Nanobody mutations at a helical face of FlgN

A phenylalanine stood out on this face of the flagellar protein FlgN from Paracoccaceae, an aromatic ring among helical leucines, acidic residues and arginines. All structures and outcomes described here were computed, and no affinity was measured.

Target sequence: MNPKDLSRLTGLAEMMLDHRLAQLRLASEAKARSEAALAGLSRSAPTSPGDLVGASAALAGVAYERWADSRRAEINLVLARQTRHWLDVRDGALEAFGKAEALQRLREKLAR

Starting nanobody: EVQLVESGGGLVQAGGSLRLSCVASGITISSNLLAWYRQPPGNERDWVATIYDPVTLYADSVKGRFTVSRDNAKNTLYLQMNSLEPEDTATYYCWDRDNSIWGQGTLVTVSS

The two are predicted to dock like this:
């Protein structure tokens, strides 16, 4: 492989890596938004208002927990899909990183 | 010119934690692809972790125990190492892909 061809392949591999990293950035941001929504829901779970007593406090607590459970299920479904997508994109980025690094090492070795 | 200087290495007991720093001078690292590598005694240099905000990638051997991060205001790359094992004993190096430079290394020794 002549030096001009190796330089071209190295440049293409770096562009592929940058593309894969951009994809991973988007997937990570989407996943992080879902994780934040889930965390915010857990922190907002009241046990009961201070002045409510007896049956009224119990009914308010049950209604909230049913709503919160439904919301958690929705978020977790989205998060599962986002996590699978993120894993796929991550594997592609790791592969691109390894190829770019190997070509850069070869280029440096032959430049001697 | 451009220089990366690692610090924070030392002797630590197995199960302990250590935080490595890599301070950049002569350049700004805020948008760069940065990585940590390590070289165990008598062995080749192995990849540990990569950061390219907001993306972080980890070698399987350190996943869940190590966290890479960056403080752009201090122009510093960090490696938080938790649950250290004797197999983590190595000289740790930081690397800046965009400038193709390595730090001098900082020795981490994990005793049983």

Numbering runs sequentially along each chain, without an antibody scheme. Mutated residues belong to the binder, and the residues they contact belong to the target. Initially, the binder's Trp47 and Trp95 rested on that phenylalanine, target Phe97, while binder Tyr37 hydrogen-bonded to target Glu101. Each mutant was built on and compared with the baseline, the best design up to that point.

The first mutant combined Thr50 to Arg with Val55 to Leu, both in CDR2. Thr50 had grazed Phe97, and Val55 had rested on Leu24 and Arg25. With these mutations, the complex was predicted to be less stable. No reliable pose emerged, possibly because the larger side chains lacked room.

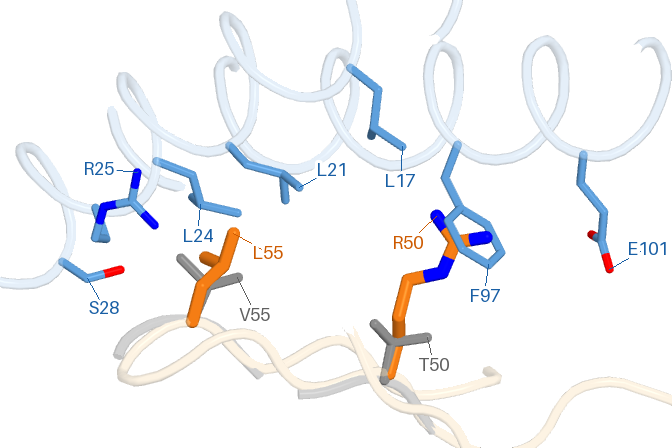
Thr50 to Arg and Val55 to Leu overlaid on the earlier pose, with old side chains gray, new ones orange and target residues, including Leu24, Arg25 and Phe97, blue. Here and below, any dashes link polar atoms that lie close in one sampled model; a bond that most other predictions lack is treated as absent in the text.

Next came Asp53 to Arg and Tyr58 to Val in CDR2. Asp53 had brushed Arg25, and Tyr58 had no persistent contact. Predicted binding went up sharply, and this became the baseline. Val58 skimmed Leu94, while binder Thr50 settled onto Phe97 and binder Leu57 onto Ala93. Arg53 put a like charge beside Arg25, which does not explain a gain. Better seating of the loop may have been responsible, but neither mutation could be credited alone.

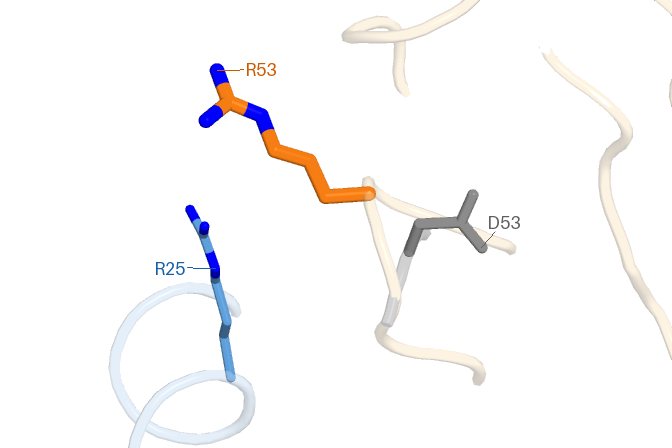
Asp53 to Arg beside target Arg25.

Thr56 to Ala and Leu57 to Val altered the same loop. Thr56 had no lasting contact, whereas Leu57 lay against Ala93 and Leu94. In predicted binding, this mutant fell far short of the baseline. Its placement was uncertain, and the shorter valine may have fitted that hydrophobic patch poorly.

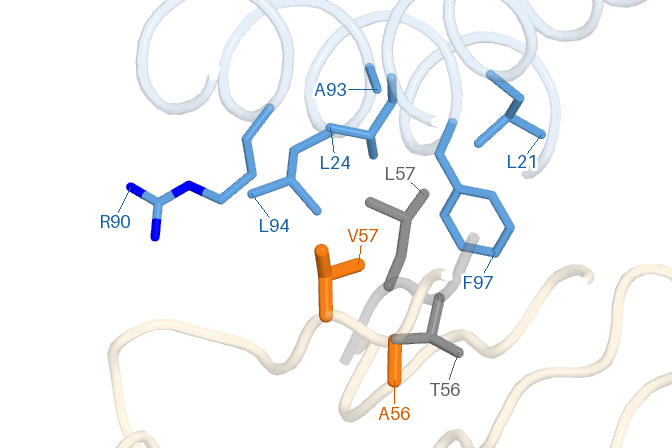
Thr56 to Ala and Leu57 to Val near target Ala93 and Leu94.

Tyr52 to Met and Pro54 to Phe replaced CDR2 residues that leaned on Leu21 and Arg25, respectively. Adding them was expected to make binding much weaker. With no dependable pose, the cause remained unclear.

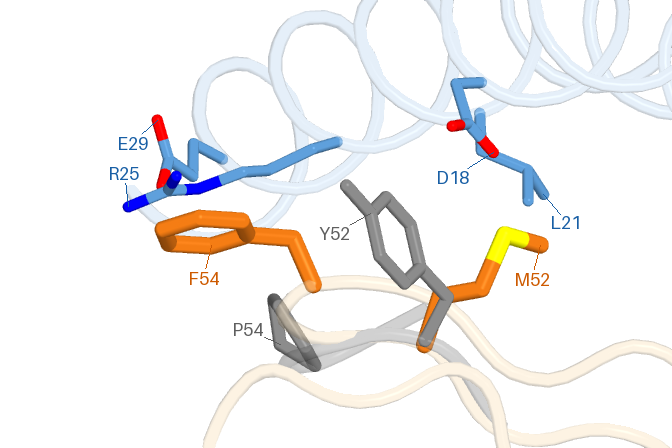
Tyr52 to Met and Pro54 to Phe overlaid on the earlier pose, near target Leu21 and Arg25.

Leu33 to His in CDR1 was paired with Thr50 to Ser. Leu33 had lightly met Leu17 and Leu21, and Thr50 had covered Phe97. Under these mutations, computed affinity moved steeply downward. The binder adopted a different pose, with both new residues hydrogen-bonding to Glu101. Those polar contacts apparently could not replace the original hydrophobic fit.

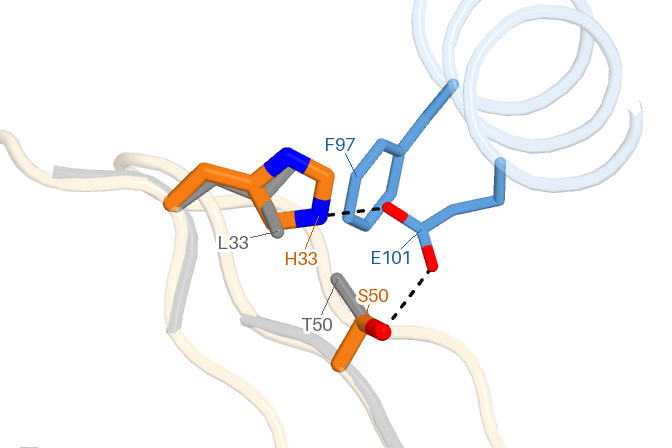
Leu33 to His and Thr50 to Ser near target Phe97 and Glu101, with the old binder overlaid on the new pose.

Another mutant carried Tyr52 to His and, in CDR3, Arg97 to Gln. Tyr52 had contacted Leu21, while Arg97 had lain against Glu14 and formed a salt bridge with Asp18. For predicted binding, the pair was strongly detrimental. No trustworthy pose resulted, and the loss of a positive charge facing acidic residues was a plausible cause.

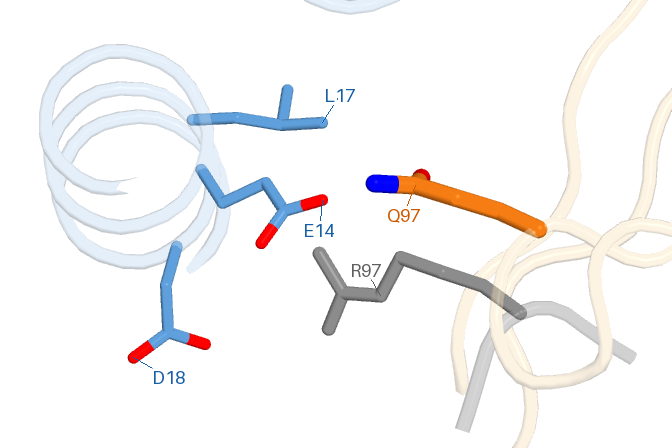
Arg97 to Gln near target Glu14, Leu17 and Asp18.

Pro54 to Thr was tried with Ser100 to Arg in CDR3. Pro54 had sat against Arg25, and Ser100 had no stable partner. The complex was predicted to be more stable, and both mutations joined the baseline. Thr54 only grazed Arg25, but Arg100 formed a salt bridge with Glu14 and a hydrogen bond with Gln104. These probably outweighed its closeness to the positive Arg107, although the two mutations were not separated.

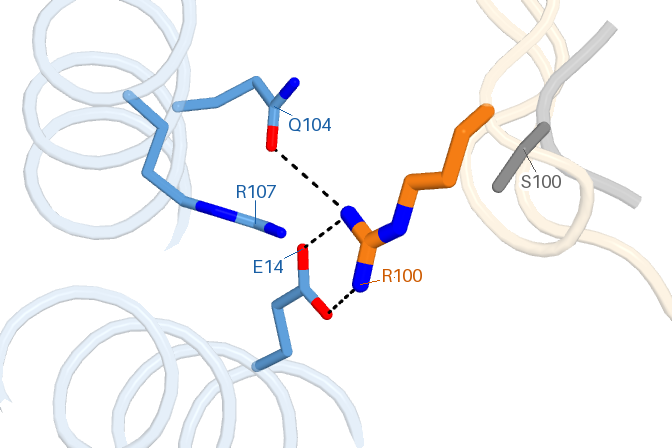
Ser100 to Arg among target Glu14, Gln104 and Arg107.

Leu57 to Pro came with Arg97 to Asp. Leu57 now spanned Leu21, Ala93 and Leu94, and Arg97 still engaged Glu14 and Asp18. Modelled binding dropped sharply, and the binder could not be placed reliably. Aspartate would be expected to repel the acidic patch, and proline could have distorted the CDR2 backbone.

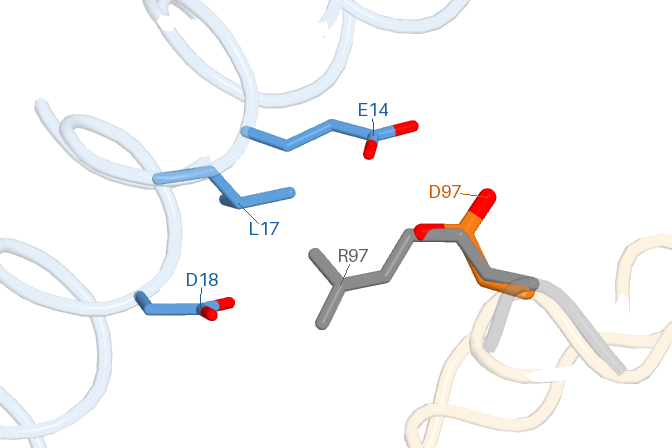
Arg97 to Asp overlaid on the earlier pose, near target Glu14 and Asp18.

Ser31 to Asn in CDR1 accompanied Tyr52 to Gln. Ser31 had no regular contact, and Tyr52 lay on Leu21. This mutant outperformed the baseline in predicted binding and replaced it. Asn31 also found no regular partner, while Gln52 kept the Leu21 contact and added a hydrogen bond to Asp18. Glutamine was the likelier contributor, since its methylenes and amide suit a spot where a leucine adjoins an acid.

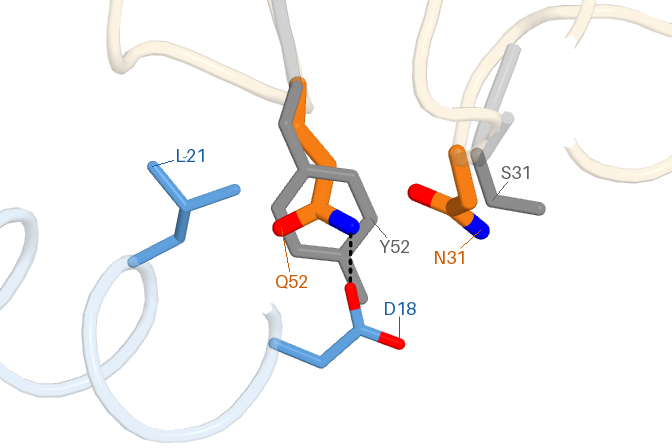
Ser31 to Asn and Tyr52 to Gln, with target Asp18 and Leu21.

Leu57 to Pro was then combined with Arg97 to Phe, at the positions facing Leu21, Ala93 and Leu94 and the Glu14 and Asp18 pair, respectively. Adding these was expected to weaken binding greatly. The pose was unresolved. Phenylalanine cannot form a salt bridge, though the proline alone might have accounted for the loss.

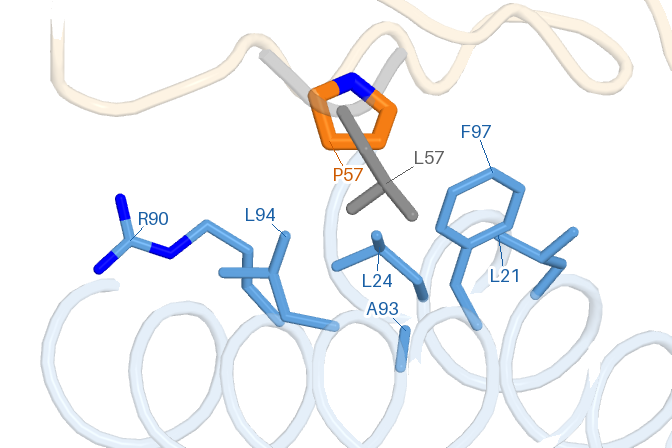
Leu57 to Pro overlaid on the earlier pose, near target Leu21, Ala93 and Leu94.

Thr54 to Glu and, in CDR3, Trp95 to Gln changed residues that only skimmed Arg25 and Gln104, respectively. Under these mutations, predicted affinity fell a long way. Glu54 still just brushed Arg25, and Gln95 had no consistent contact. Salt bridges appeared from binder Glu44 to target Arg105 and from binder Arg97 to target Glu101, but binder Gln52 lost Asp18, and both it and Leu57 left Leu21. The tryptophan may have supported the interface more than its light contact suggested.

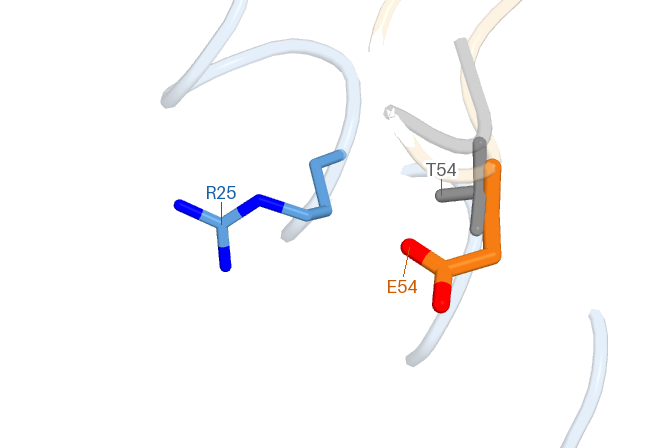
Thr54 to Glu beside target Arg25.

Leu57 to Trp was paired with Arg97 to Lys. The leucine had touched Leu21, Ala93 and Leu94, and the arginine Glu14 and Asp18. As far as modelled binding went, the pair was highly detrimental. Lys97 formed salt bridges with both acids, while Trp57 lay on Leu24, Arg90 and Leu94. Despite some new packing nearby, binder Trp47 lost Leu94 and Gln52 lost its bond to Asp18. With the charge preserved, the bulky tryptophan seemed the likelier cause.

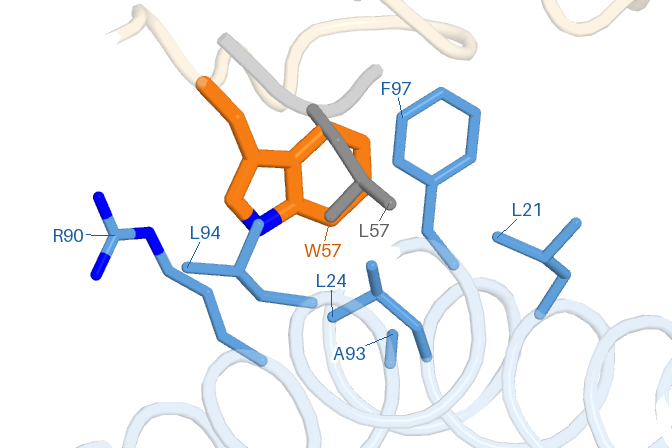
Leu57 to Trp among target Leu21, Leu24, Arg90, Ala93 and Leu94.

Gln52 to Tyr and Arg100 to Asn changed the residues bonded to Asp18 and Glu14, respectively. With them, the complex was predicted to be far less stable. Tyr52 retained Leu21 without the hydrogen bond, and Asn100 merely grazed Gln104. Losing both links to the acidic patch probably explained the decline.

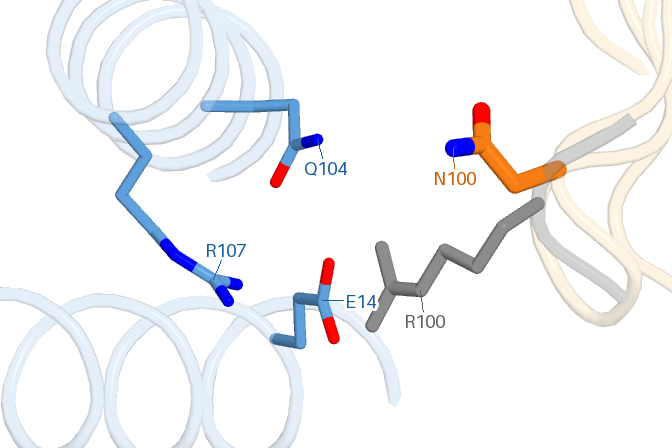
Arg100 to Asn near target Glu14, Gln104 and Arg107.

Leu33 to Glu was tested with Arg53 to Gln. Leu33 had rested on Leu17, and Arg53 had lain along Arg25. Computed binding went down heavily, with no credible pose. A carboxylate beside Leu17 and near Asp18 may have cost more than any relief of repulsion at Arg25.

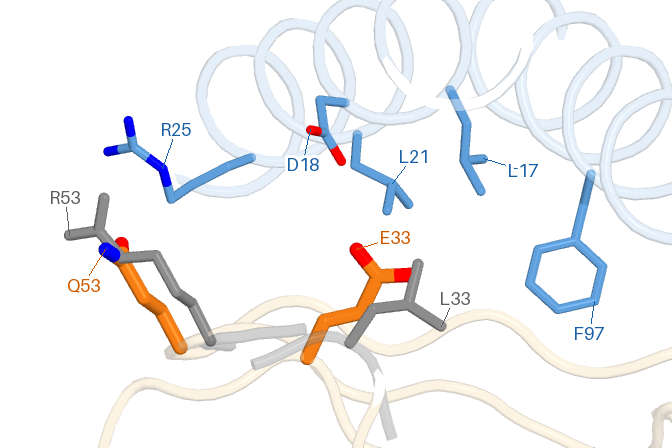
Leu33 to Glu and Arg53 to Gln near target Leu17, Asp18 and Arg25.

Leu33 to Trp and Val55 to Tyr enlarged the residue on Leu17 and the one on Leu21, Leu24 and Arg25. This mutant's predicted binding was far below the baseline's. It had no convincing placement, perhaps because the rings crowded the helix.

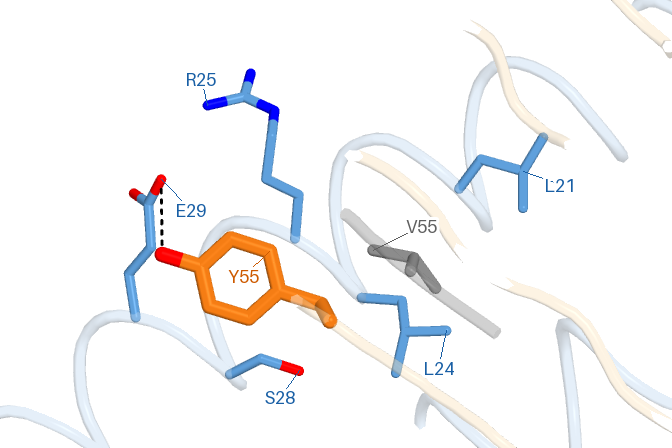
Val55 to Tyr near target Leu21, Leu24 and Arg25.

Gln52 to Tyr and Arg97 to Tyr replaced residues that both bonded to Asp18, and that also touched Leu21 and Glu14, respectively. Adding them was expected to make binding much weaker. The pose was indeterminate, and the tyrosines presumably could not match the amide and positive charge at Asp18.

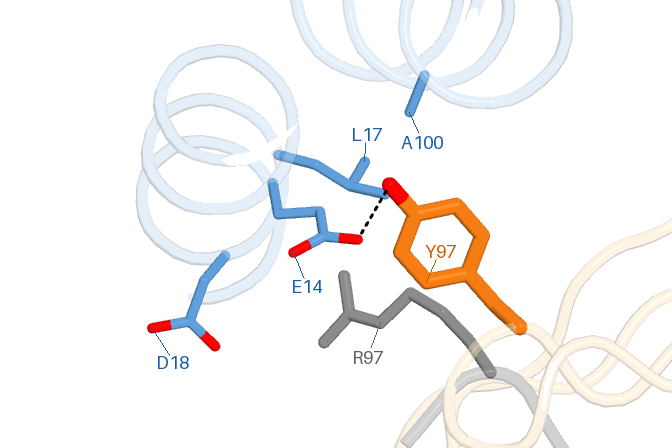
Arg97 to Tyr near target Glu14 and Asp18.

Arg97 to Leu and Arg100 to Leu removed the CDR3 charges paired with Asp18 and Glu14. Under these mutations, modelled affinity moved far downward. Neither leucine held a contact, and the pose shifted. Binder Arg45 lost its backbone hydrogen bond to target Arg105, and binder Val55 left Arg25, suggesting that the salt bridges had helped position the whole nanobody.

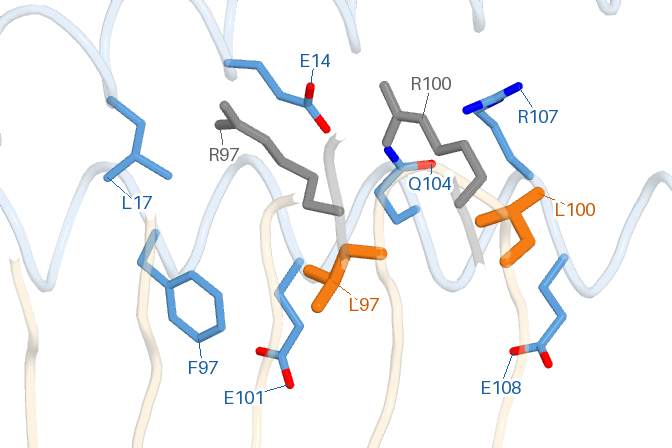
Arg97 to Leu and Arg100 to Leu near target Glu14, Leu17 and Gln104.

Leu33 to Phe went with Arg100 to Gln. Leu33 had touched Leu17, and Arg100 had paired with Glu14. For predicted binding, the combination was severely detrimental. Phe33 reached Leu17, Leu21 and Phe97, and binder Glu44 gained a salt bridge to target Arg105. However, Gln100 had no steady partner, binder Thr50 lost Phe97 and binder Gln52 lost its bond to Asp18. The ring may have displaced its neighbors, compounding the missing charge.

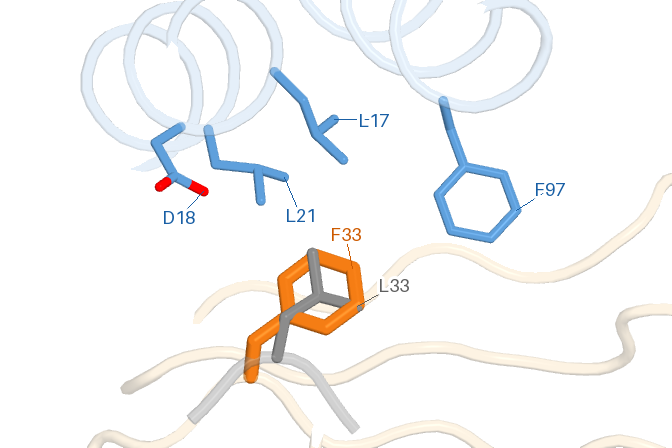
Leu33 to Phe among target Leu17, Asp18, Leu21 and Phe97.

The best design overall carried Ser31 to Asn, Tyr52 to Gln, Asp53 to Arg, Pro54 to Thr, Tyr58 to Val and Ser100 to Arg. It was predicted to bind far better than the start, with a confidently modelled interface.

Final sequence: EVQLVESGGGLVQAGGSLRLSCVASGITISNNLLAWYRQPPGNERDWVATIQRTVTLVADSVKGRFTVSRDNAKNTLYLQMNSLEPEDTATYYCWDRDNRIWGQGTLVTVSS

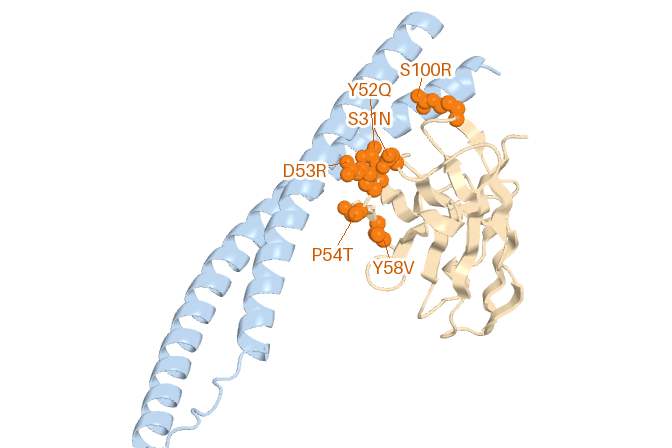
The final complex, with the target pale blue, the binder pale orange and side chains differing from the start as orange spheres.

The predictions favored a binder that met the target's Glu14 and Asp18 with positive side chains at positions 97 and 100, both arginine here, and a hydrogen-bonding glutamine at 52. Across the hydrophobic surface from Leu17, Leu21 and Leu24 to Ala93, Leu94 and Phe97, they favored the modest bulk of binder Leu33, Thr50, Val55 and Leu57. The framework contributed Trp47 on target Leu94 and Phe97, Tyr37 bonded to target Glu101, and Arg45 paired with target Glu108, none of which was varied. Binder Trp95 appeared worth keeping, and Arg53 was tolerated beside target Arg25.

Because mutations always came in pairs, these preferences remained inferences. The predictions argued against neutral or acidic residues at binder positions 97 and 100, large rings at 33, 55 or 57, polar residues at 33, and valine or proline at 57. New contacts elsewhere did not compensate when the links to the target's acidic patch or leucines were lost.